# Sequence Determinants of a Nanobody Interface on a DUF192 Domain-Containing Protein

The target was a DUF192 domain-containing protein from Candidatus Pacearchaeota archaeon.

Target sequence: MVVDFSFKLKNKIITLKVKKLTTIMQQSSGLMFKKKSPSLLFIQKKPVRHSIHSFFCKPFIAIWLLNDKIIDIKLINSNQASIKPKEKFNKLLEIPNNTKEFKEILKFVDDTANI

Starting nanobody sequence: QVQLQESGGGLVQAGGSLRLSCAASGSSISGDIVGWYRQAPGKQRELLASIGPNGETYYADSVKDRFTISRDNAKNTVYLQINSLKPEDTAVYYCNSWDTYGTIILEDYWGQGTQVTVSS

Structure prediction before any mutation:
Amino acid sequence: MVVDFSFKLKNKIITLKVKKLTTIMQQSSGLMFKKKSPSLLFIQKKPVRHSIHSFFCKPFIAIWLLNDKIIDIKLINSNQASIKPKEKFNKLLEIPNNTKEFKEILKFVDDTANI
Amino acid sequence: QVQLQESGGGLVQAGGSLRLSCAASGSSISGDIVGWYRQAPGKQRELLASIGPNGETYYADSVKDRFTISRDNAKNTVYLQINSLKPEDTAVYYCNSWDTYGTIILEDYWGQGTQVTVSS
Repeated sequence: MVVDFSFKLKNKIITLKVKKLTTIMQQSSGLMFKKKSPSLLFIQKKPVRHSIHSFFCKPFIAIWLLNDKIIDIKLINSNQASIKPKEKFNKLLEIPNNTKEFKEILKFVDDTANI
Repeated sequence: QVQLQESGGGLVQAGGSLRLSCAASGSSISGDIVGWYRQAPGKQRELLASIGPNGETYYADSVKDRFTISRDNAKNTVYLQINSLKPEDTAVYYCNSWDTYGTIILEDYWGQGTQVTVSS
């Protein structure tokens, strides 16, 4: 299900189209095995602090959120092992490098200490 | 829960080969991403190879011409064929399995390791 998702980054409201993934029972490879993908929004019922990986993925920006607050933001290169966010999250936004929003949001990744 | 058991290690002369096995019990790992790692004394654990649920593979540059990862889902087992062994390959070899949802690692299981010792 593709919807608009909005969040605040550096006092700017960013809105982008996302494919929303709301249950673990939806068998999803996420960004794995894809040359092109829409941005993905994973939603969890409870906050968790699970690691992510990027095996078999093209580069993407990961944004971890707890409700509306950004917990962590990172550029994730291909084929990296366990990457753990700073704190618990209940939303994970993945912005793959084929999207137009990737270039705009990448500017903020080098400034993660200011969020 | 998943329990992983490595086997197939041992003493081998330089230039030799070994086939390491990672047998899983408790639950199927056919949907998991499975990796092989090694750790030599005093060094950090390093990733060698990974295999995805669809059979896709990744190899570290240091080993990609000598090592081959494979899986046999009927036996719930992942293998690492390690060829042209050098004394520098001496380490404890570990397998690891990730139960995943997209890129999110839900569960992270490790085996106990198997020693590989390469004599010159």

Structures and outcomes alike were computed by models; no effect described here has been measured in an experiment.

## 1. Y101F and I105L

The first candidate carried two CDR3 substitutions, Y101F and I105L, and was ranked far worse than the starting design, which remained the running best. Y101 had packed against T23, Q26, S28 and F42 of the target; F101 shifted to L21, T23 and F42. L105 kept the backbone pairing with target S51 and the packing on S51, I52 and H53, and added S82. The larger change lay elsewhere: W98 of the binder lost its contacts with H53, F55 and A81. Removing the tyrosine hydroxyl may have cost polar compatibility, but the pair was not separated, so neither substitution can be blamed alone.

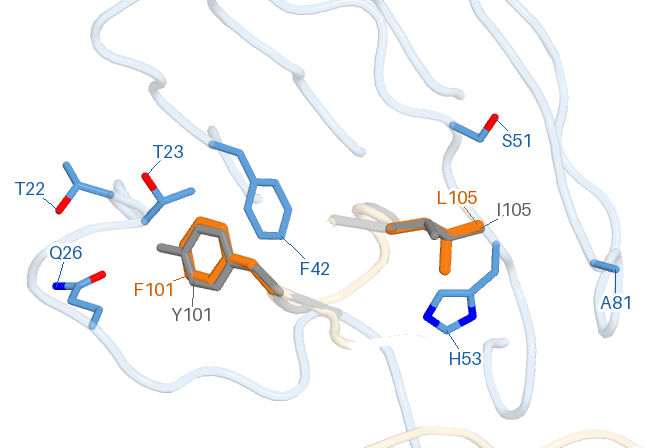
Y101F and I105L, with the old side chains in gray, the new ones in orange and target residues including T23, F42, S51 and H53 in blue. Only one of the repeated predictions is pictured each time, with dashes for its possible hydrogen bonds; the text follows the consensus of the predictions, so the two can differ.

## 2. G102K and T103D

Two neighboring CDR3 positions were changed together, G102K and T103D. The predicted effect was strongly negative, and neither substitution was kept. In the running best, G102 exchanged backbone hydrogen bonds with target S28 and made another to H53, while T103 paired through its backbone with H53, packed on H53 and E94, and hydrogen-bonded to E94. The model could not place the variant reliably, so no replacement contacts can be described. An aspartate at 103 would probably be repelled by the acidic E94, although the lysine beside it may have contributed as well.

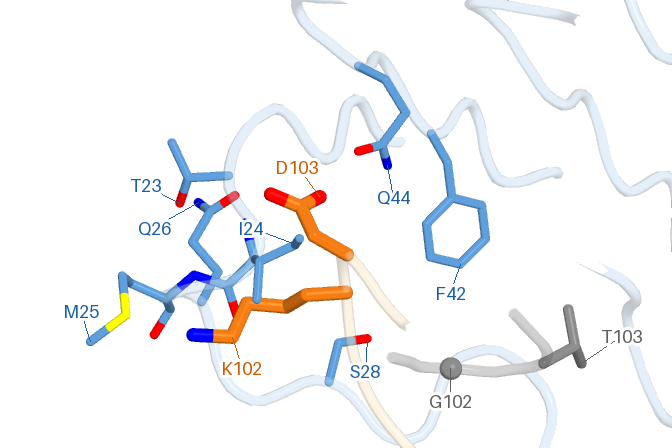
G102K and T103D laid onto the earlier design's pose, near target residues T23, Q26, S28 and F42.

## 3. I104K

The CDR3 substitution I104K was computed to be highly unfavorable, and isoleucine was retained. I104 had packed against F42, H50 and L92 of the target, a largely hydrophobic setting. With lysine there, the predicted complex was no longer well defined. The likely reason is that a charged side chain is poorly suited to a site previously filled by a greasy one.

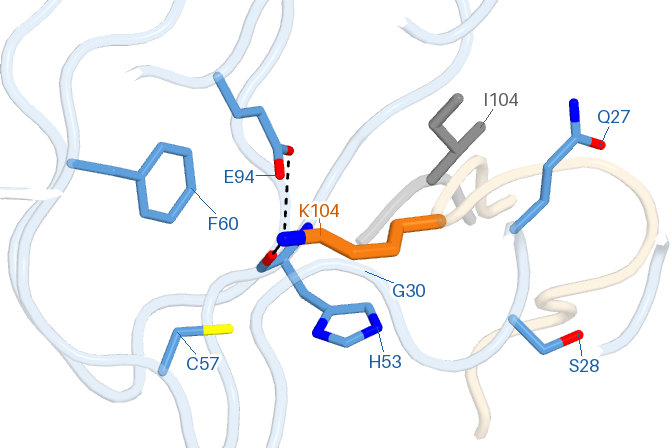
I104K, shown with target residues including H50's neighbor in the interface, H53, as well as F60 and E94.

## 4. D32N and E56R

This candidate combined D32N in CDR1 with E56R in CDR2. It ranked better than the starting design, and both substitutions were carried forward into a new running best. Neither D32 nor N32 made a steady contact with the target. Position 56 touched F33 and F56 before and after the change, so the contact list alone does not explain the gain. Arginine's long side chain may suit these two aromatic residues better than the shorter, acidic glutamate, but the contribution of D32N was not isolated.

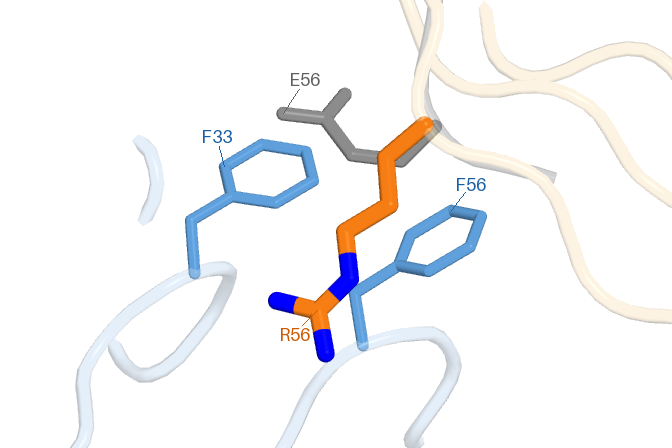
E56R in CDR2, beside target residues F33 and F56.

## 5. G31N

G31N, a CDR1 substitution, left the predicted ranking about the same, and the running best was unchanged. Glycine had no steady contact with the target at this position, and asparagine gained none. That absence of contact is consistent with a neutral result.

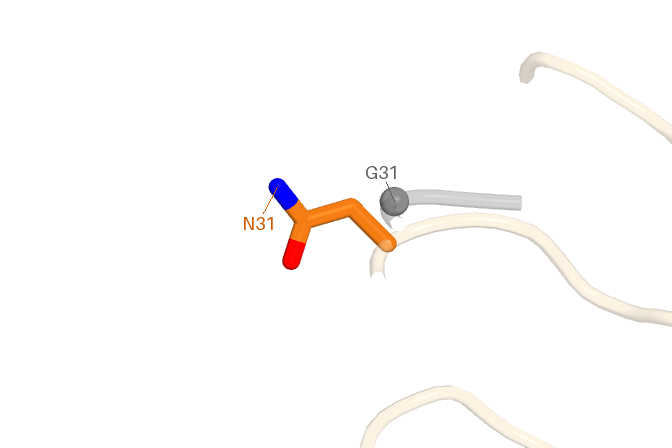
G31N in CDR1, with no target residue close enough to be drawn.

## 6. I51M and G102L

I51M in CDR2 was paired with G102L in CDR3. Predicted affinity fell sharply, and the running best stood. I51 had made only marginal contact with target F56, whereas G102 paired through its backbone with S28. The variant's pose was too uncertain to show what replaced either contact. Leucine's added bulk at 102 may have disturbed the close approach to S28, though this candidate alone could not separate the two changes.

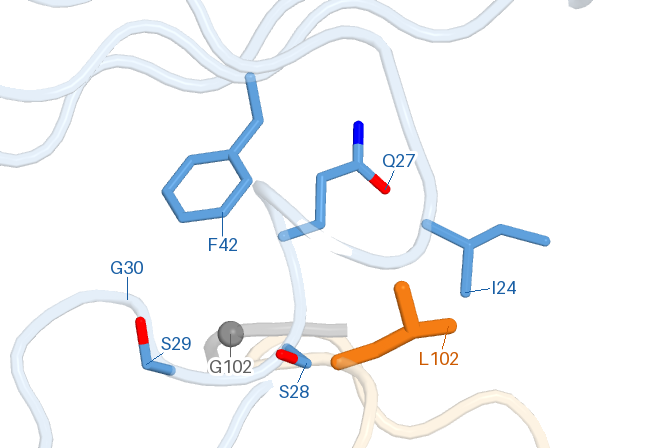
G102L in CDR3, near target residues Q27, S28, S29, G30 and F42.

## 7. Y58I and I104G

Y58I in CDR2 and I104G in CDR3 were tested together and were strongly disfavored by the calculation. Both were dropped. Y58 had packed on target residues F55 and N79, and I104 on F42, H50 and L92. No dependable pose was obtained for the variant. Glycine has no side chain with which to fill the space occupied by I104, which plausibly accounts for part of the loss; the share due to Y58I is unknown.

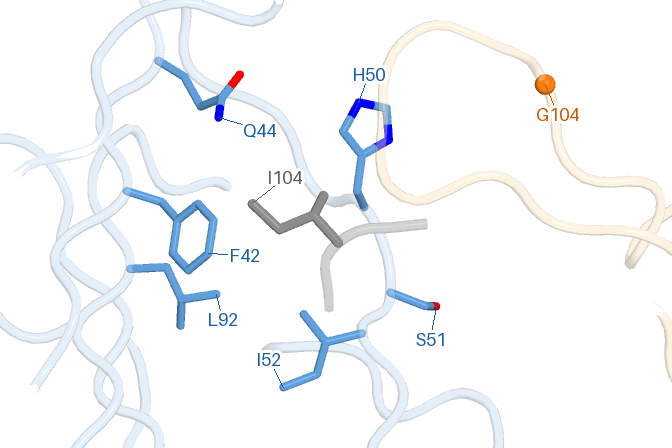
I104G laid onto the earlier design's pose, near target residues F42, H50, I52 and L92.

## 8. W98L

W98L, in CDR3, ranked better than the running best and replaced it. The tryptophan had packed on H53, F55 and A81 of the target; leucine kept only F55. Around it, I33 gained a contact with F55 and T100 gained one with H53, while Y58 lost F55. Since the substituted residue itself touched less of the target, the contacts do not fully explain the gain. One possibility is that the smaller side chain let its neighbors settle better.

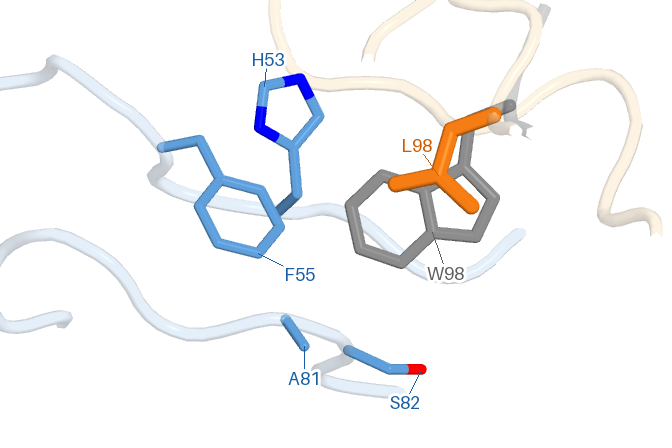
W98L in CDR3, near target residues H53, F55, A81 and S82.

## 9. L98Y and L106M

L98Y and L106M, both in CDR3, together had a negligible predicted effect, so leucine stayed at both positions. Y98 packed on H53, F55 and A81, and its side chain hydrogen-bonded to the backbone of A81. M106 packed on H50, which L106 had only grazed. T100 lost its contact with H53. The additional contacts brought no predicted benefit, perhaps because the gains and losses offset one another.

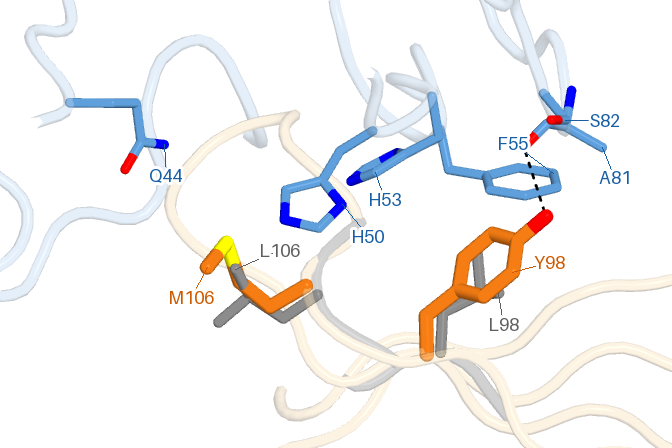
L98Y and L106M, near target residues H50, H53, F55 and A81.

## 10. T100S and G102D

The next candidate joined T100S to G102D in CDR3, and it ranked worse; the running best was kept. T100 had packed on target H53. S100 hydrogen-bonded to H53 and, through its backbone, to Q27. D102 retained a backbone hydrogen bond to H53, gained one to Q27, packed on G30, and used its side chain to reach the backbone of L31 and M32. It lost the paired backbone bonds with S28, however, and sat close to E94. Repulsion between the two acids may have outweighed the new bonds, although T100S was not tested separately.

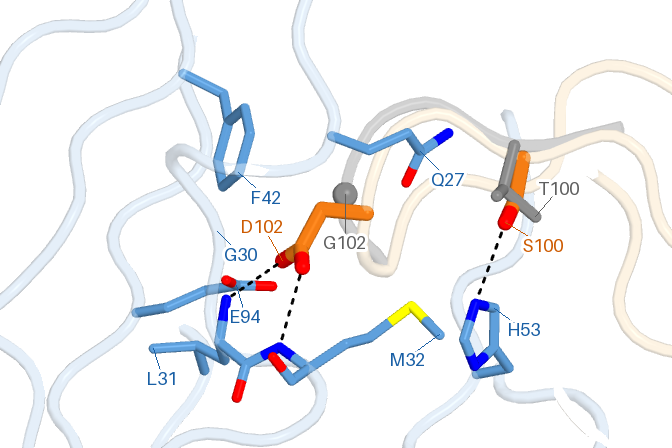
T100S and G102D, near target residues Q27, L31, M32, H53 and E94.

## 11. I104Y and I105Q

I104Y and I105Q, adjacent in CDR3, were computed to be far less favorable than the running best, and the two isoleucines remained. Y104 still packed on F42 and L92, exchanged H50 for Q44, I52 and F89, and hydrogen-bonded to Q44. Q105 preserved all the contacts of I105 and added a side-chain hydrogen bond to the backbone of S82. Nearby, I33 exchanged H53 for F56, and L98 gained H53. More contacts therefore did not mean a better prediction. Placing polar groups where two greasy side chains had been may have carried too high a cost, but the pair cannot be divided.

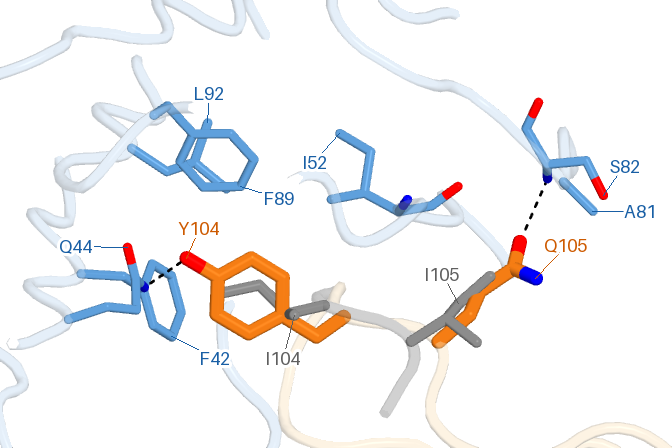
I104Y and I105Q, near target residues F42, Q44, I52, S82 and L92.

## 12. Y58F and I104M

Y58F in CDR2 and I104M in CDR3 gave a candidate that ranked level with the running best, which was retained. F58 packed on N79 just as Y58 had. M104 held F42 and L92, lost H50, and gained Q44 and F89. Methionine, like isoleucine, is uncharged and hydrophobic, which may be why this exchange was tolerated.

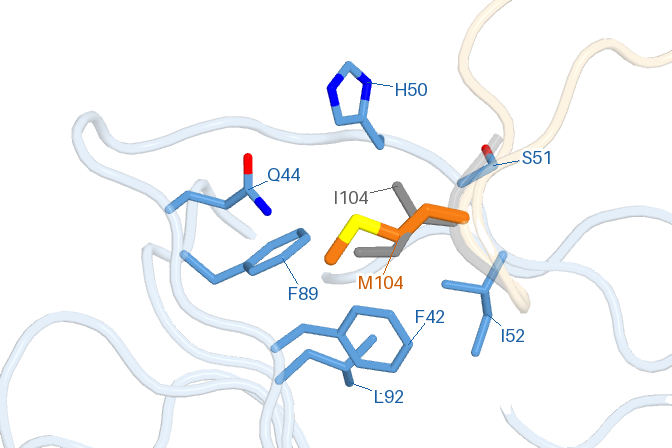
I104M in CDR3, near target residues F42, Q44, H50, F89 and L92.

## 13. Y101N

For Y101N in CDR3, the calculation favored neither residue, and tyrosine was kept. In the running best, the Y101 side chain hydrogen-bonded to the backbone of T23 and packed on S28 and F42. N101 gave up that packing, but its side chain hydrogen-bonded to the backbone of S28. One polar contact may have compensated for the other, suggesting that an aromatic ring was not essential here.

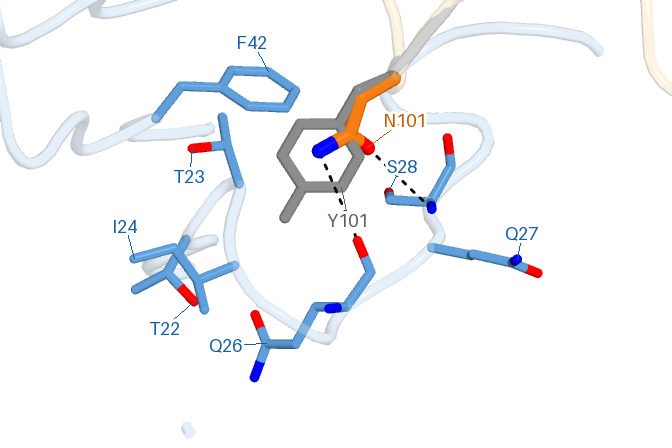
Y101N in CDR3, near target residues T23, S28 and F42.

## 14. I51M and Y58V

I51M and Y58V, both in CDR2, produced no appreciable change in predicted affinity, and neither was adopted. M51 grazed F56 of the target, as I51 had. V58 kept N79 and added F55 and F56. Both new side chains are hydrophobic, in keeping with the aromatic surroundings. The neutral result also makes I51M a less likely source of the large loss seen when it accompanied G102L.

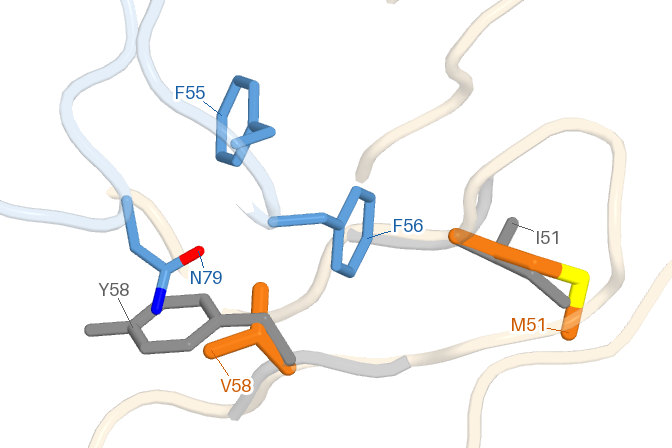
I51M and Y58V, near target residues F55, F56 and N79.

## 15. I33P

I33P, in CDR1, was disfavored by the calculation, and isoleucine was retained. I33 had packed on M32, H53 and F55 of the target; P33 only brushed M32 and H53. L98 gained H53, which T100 lost, and the Y101 side chain moved from the backbone of T23 to that of T22, also packing on T22. The weaker hydrophobic contact at position 33 probably explains the decline.

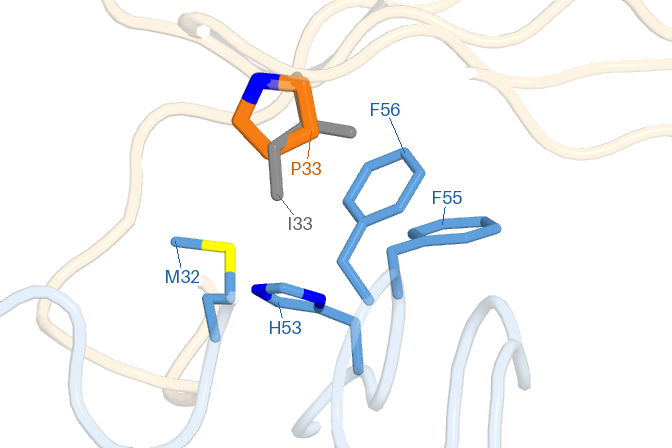
I33P in CDR1, near target residues M32, H53, F55 and F56.

## 16. I33R

At the same CDR1 position, I33R had a large negative predicted effect and was not carried forward. R33 packed on F55 and F56 but lost M32 and H53, and L98 lost its contact with F55. A charged group was probably a poor substitute for a greasy side chain here, even with aromatic residues beside it.

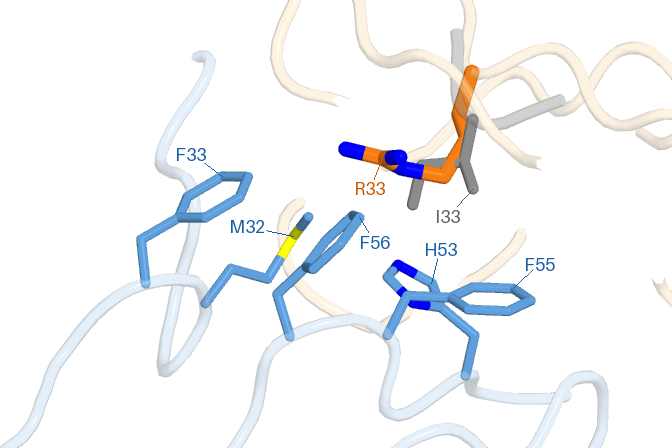
I33R in CDR1, near target residues M32, H53, F55 and F56.

## 17. S50G and G102T

S50G in CDR2 and G102T in CDR3 together ranked worse, leaving the running best in place. S50 had packed on target F55, while G50 made only slight contact with F55 and F56. T102 kept the backbone hydrogen bond to H53 and packed on S28, S29, G30 and F42, but lost the backbone pairing with S28. A side chain at 102 may again have hindered that pairing, though the loss of packing at 50 could also have contributed.

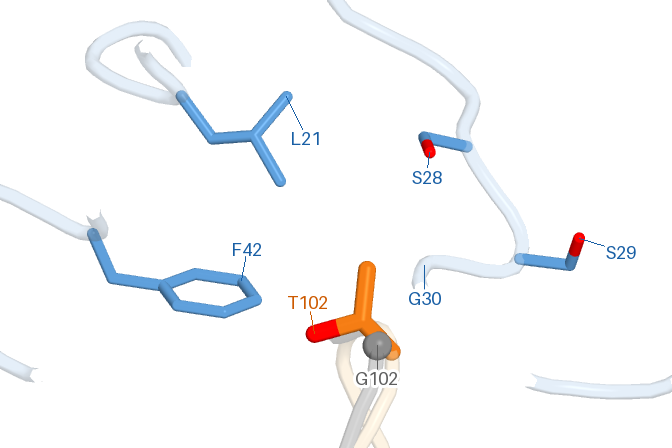
G102T in CDR3, near target residues S28, S29, G30 and F42.

## 18. L98I

L98I, in CDR3, was predicted to perform about as well as leucine, and the running best was unchanged. I98 kept F55 and added H53, while I33 lost H53. The two side chains are similar in size and hydrophobicity, which fits the neutral outcome.

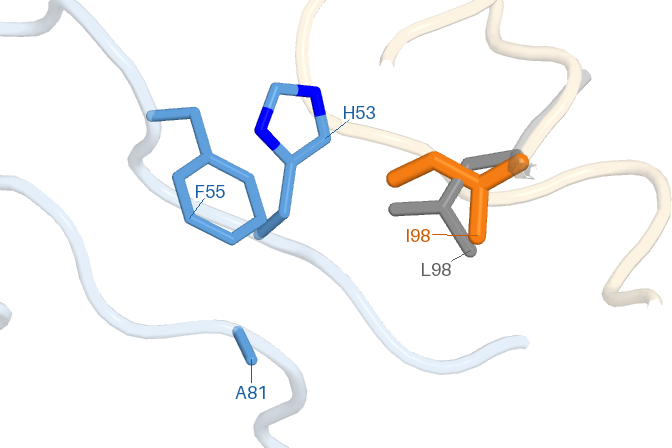
L98I in CDR3, near target residues H53, F55 and A81.

## Final design

The overall best was the running best established by W98L, which also carried D32N and E56R. It ranked far better than the starting design, and its interface was predicted with confidence.

Final nanobody sequence: QVQLQESGGGLVQAGGSLRLSCAASGSSISGNIVGWYRQAPGKQRELLASIGPNGRTYYADSVKDRFTISRDNAKNTVYLQINSLKPEDTAVYYCNSLDTYGTIILEDYWGQGTQVTVSS

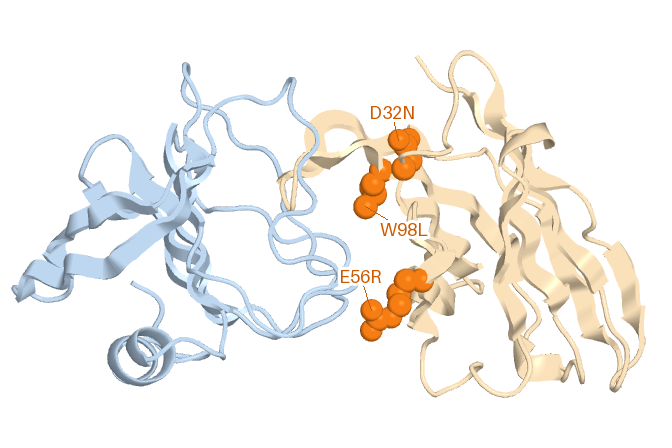
The whole final complex, with the target in pale blue, the binder in pale orange and the side chains that differ from the start as orange spheres.

## What this target favors in a binder

The predictions favored a CDR3 that pairs with the target through its backbone while placing hydrophobic side chains against it. Position 104 faced F42, H50 and L92 and called for a medium-sized hydrophobic residue: isoleucine served, methionine appeared tolerable, and lysine was strongly disfavored. Glycine and tyrosine also failed there, but only in combination with other changes. Isoleucine at 105 is best kept, though its replacements were never tested alone.

Glycine at 102 is the prudent choice beside S28. Every candidate that replaced it ranked worse, always with a second substitution present. Threonine at 103 bonded to E94, and acidic residues near that glutamate are best avoided. At 101, asparagine matched tyrosine, so polar contact with the target's backbone seems more useful than the ring itself.

In CDR1, position 33 needed a hydrophobic side chain against M32, H53 and F55; proline was disfavored and arginine more so. In CDR2, arginine at 56 is a reasonable choice against F33 and F56, with the caution that it arrived with D32N. Position 58 accepted phenylalanine or valine in neutral pairs. At 98, leucine was preferred to tryptophan, with isoleucine equivalent and tyrosine apparently so. Across these candidates, added contacts alone were a poor guide to predicted improvement.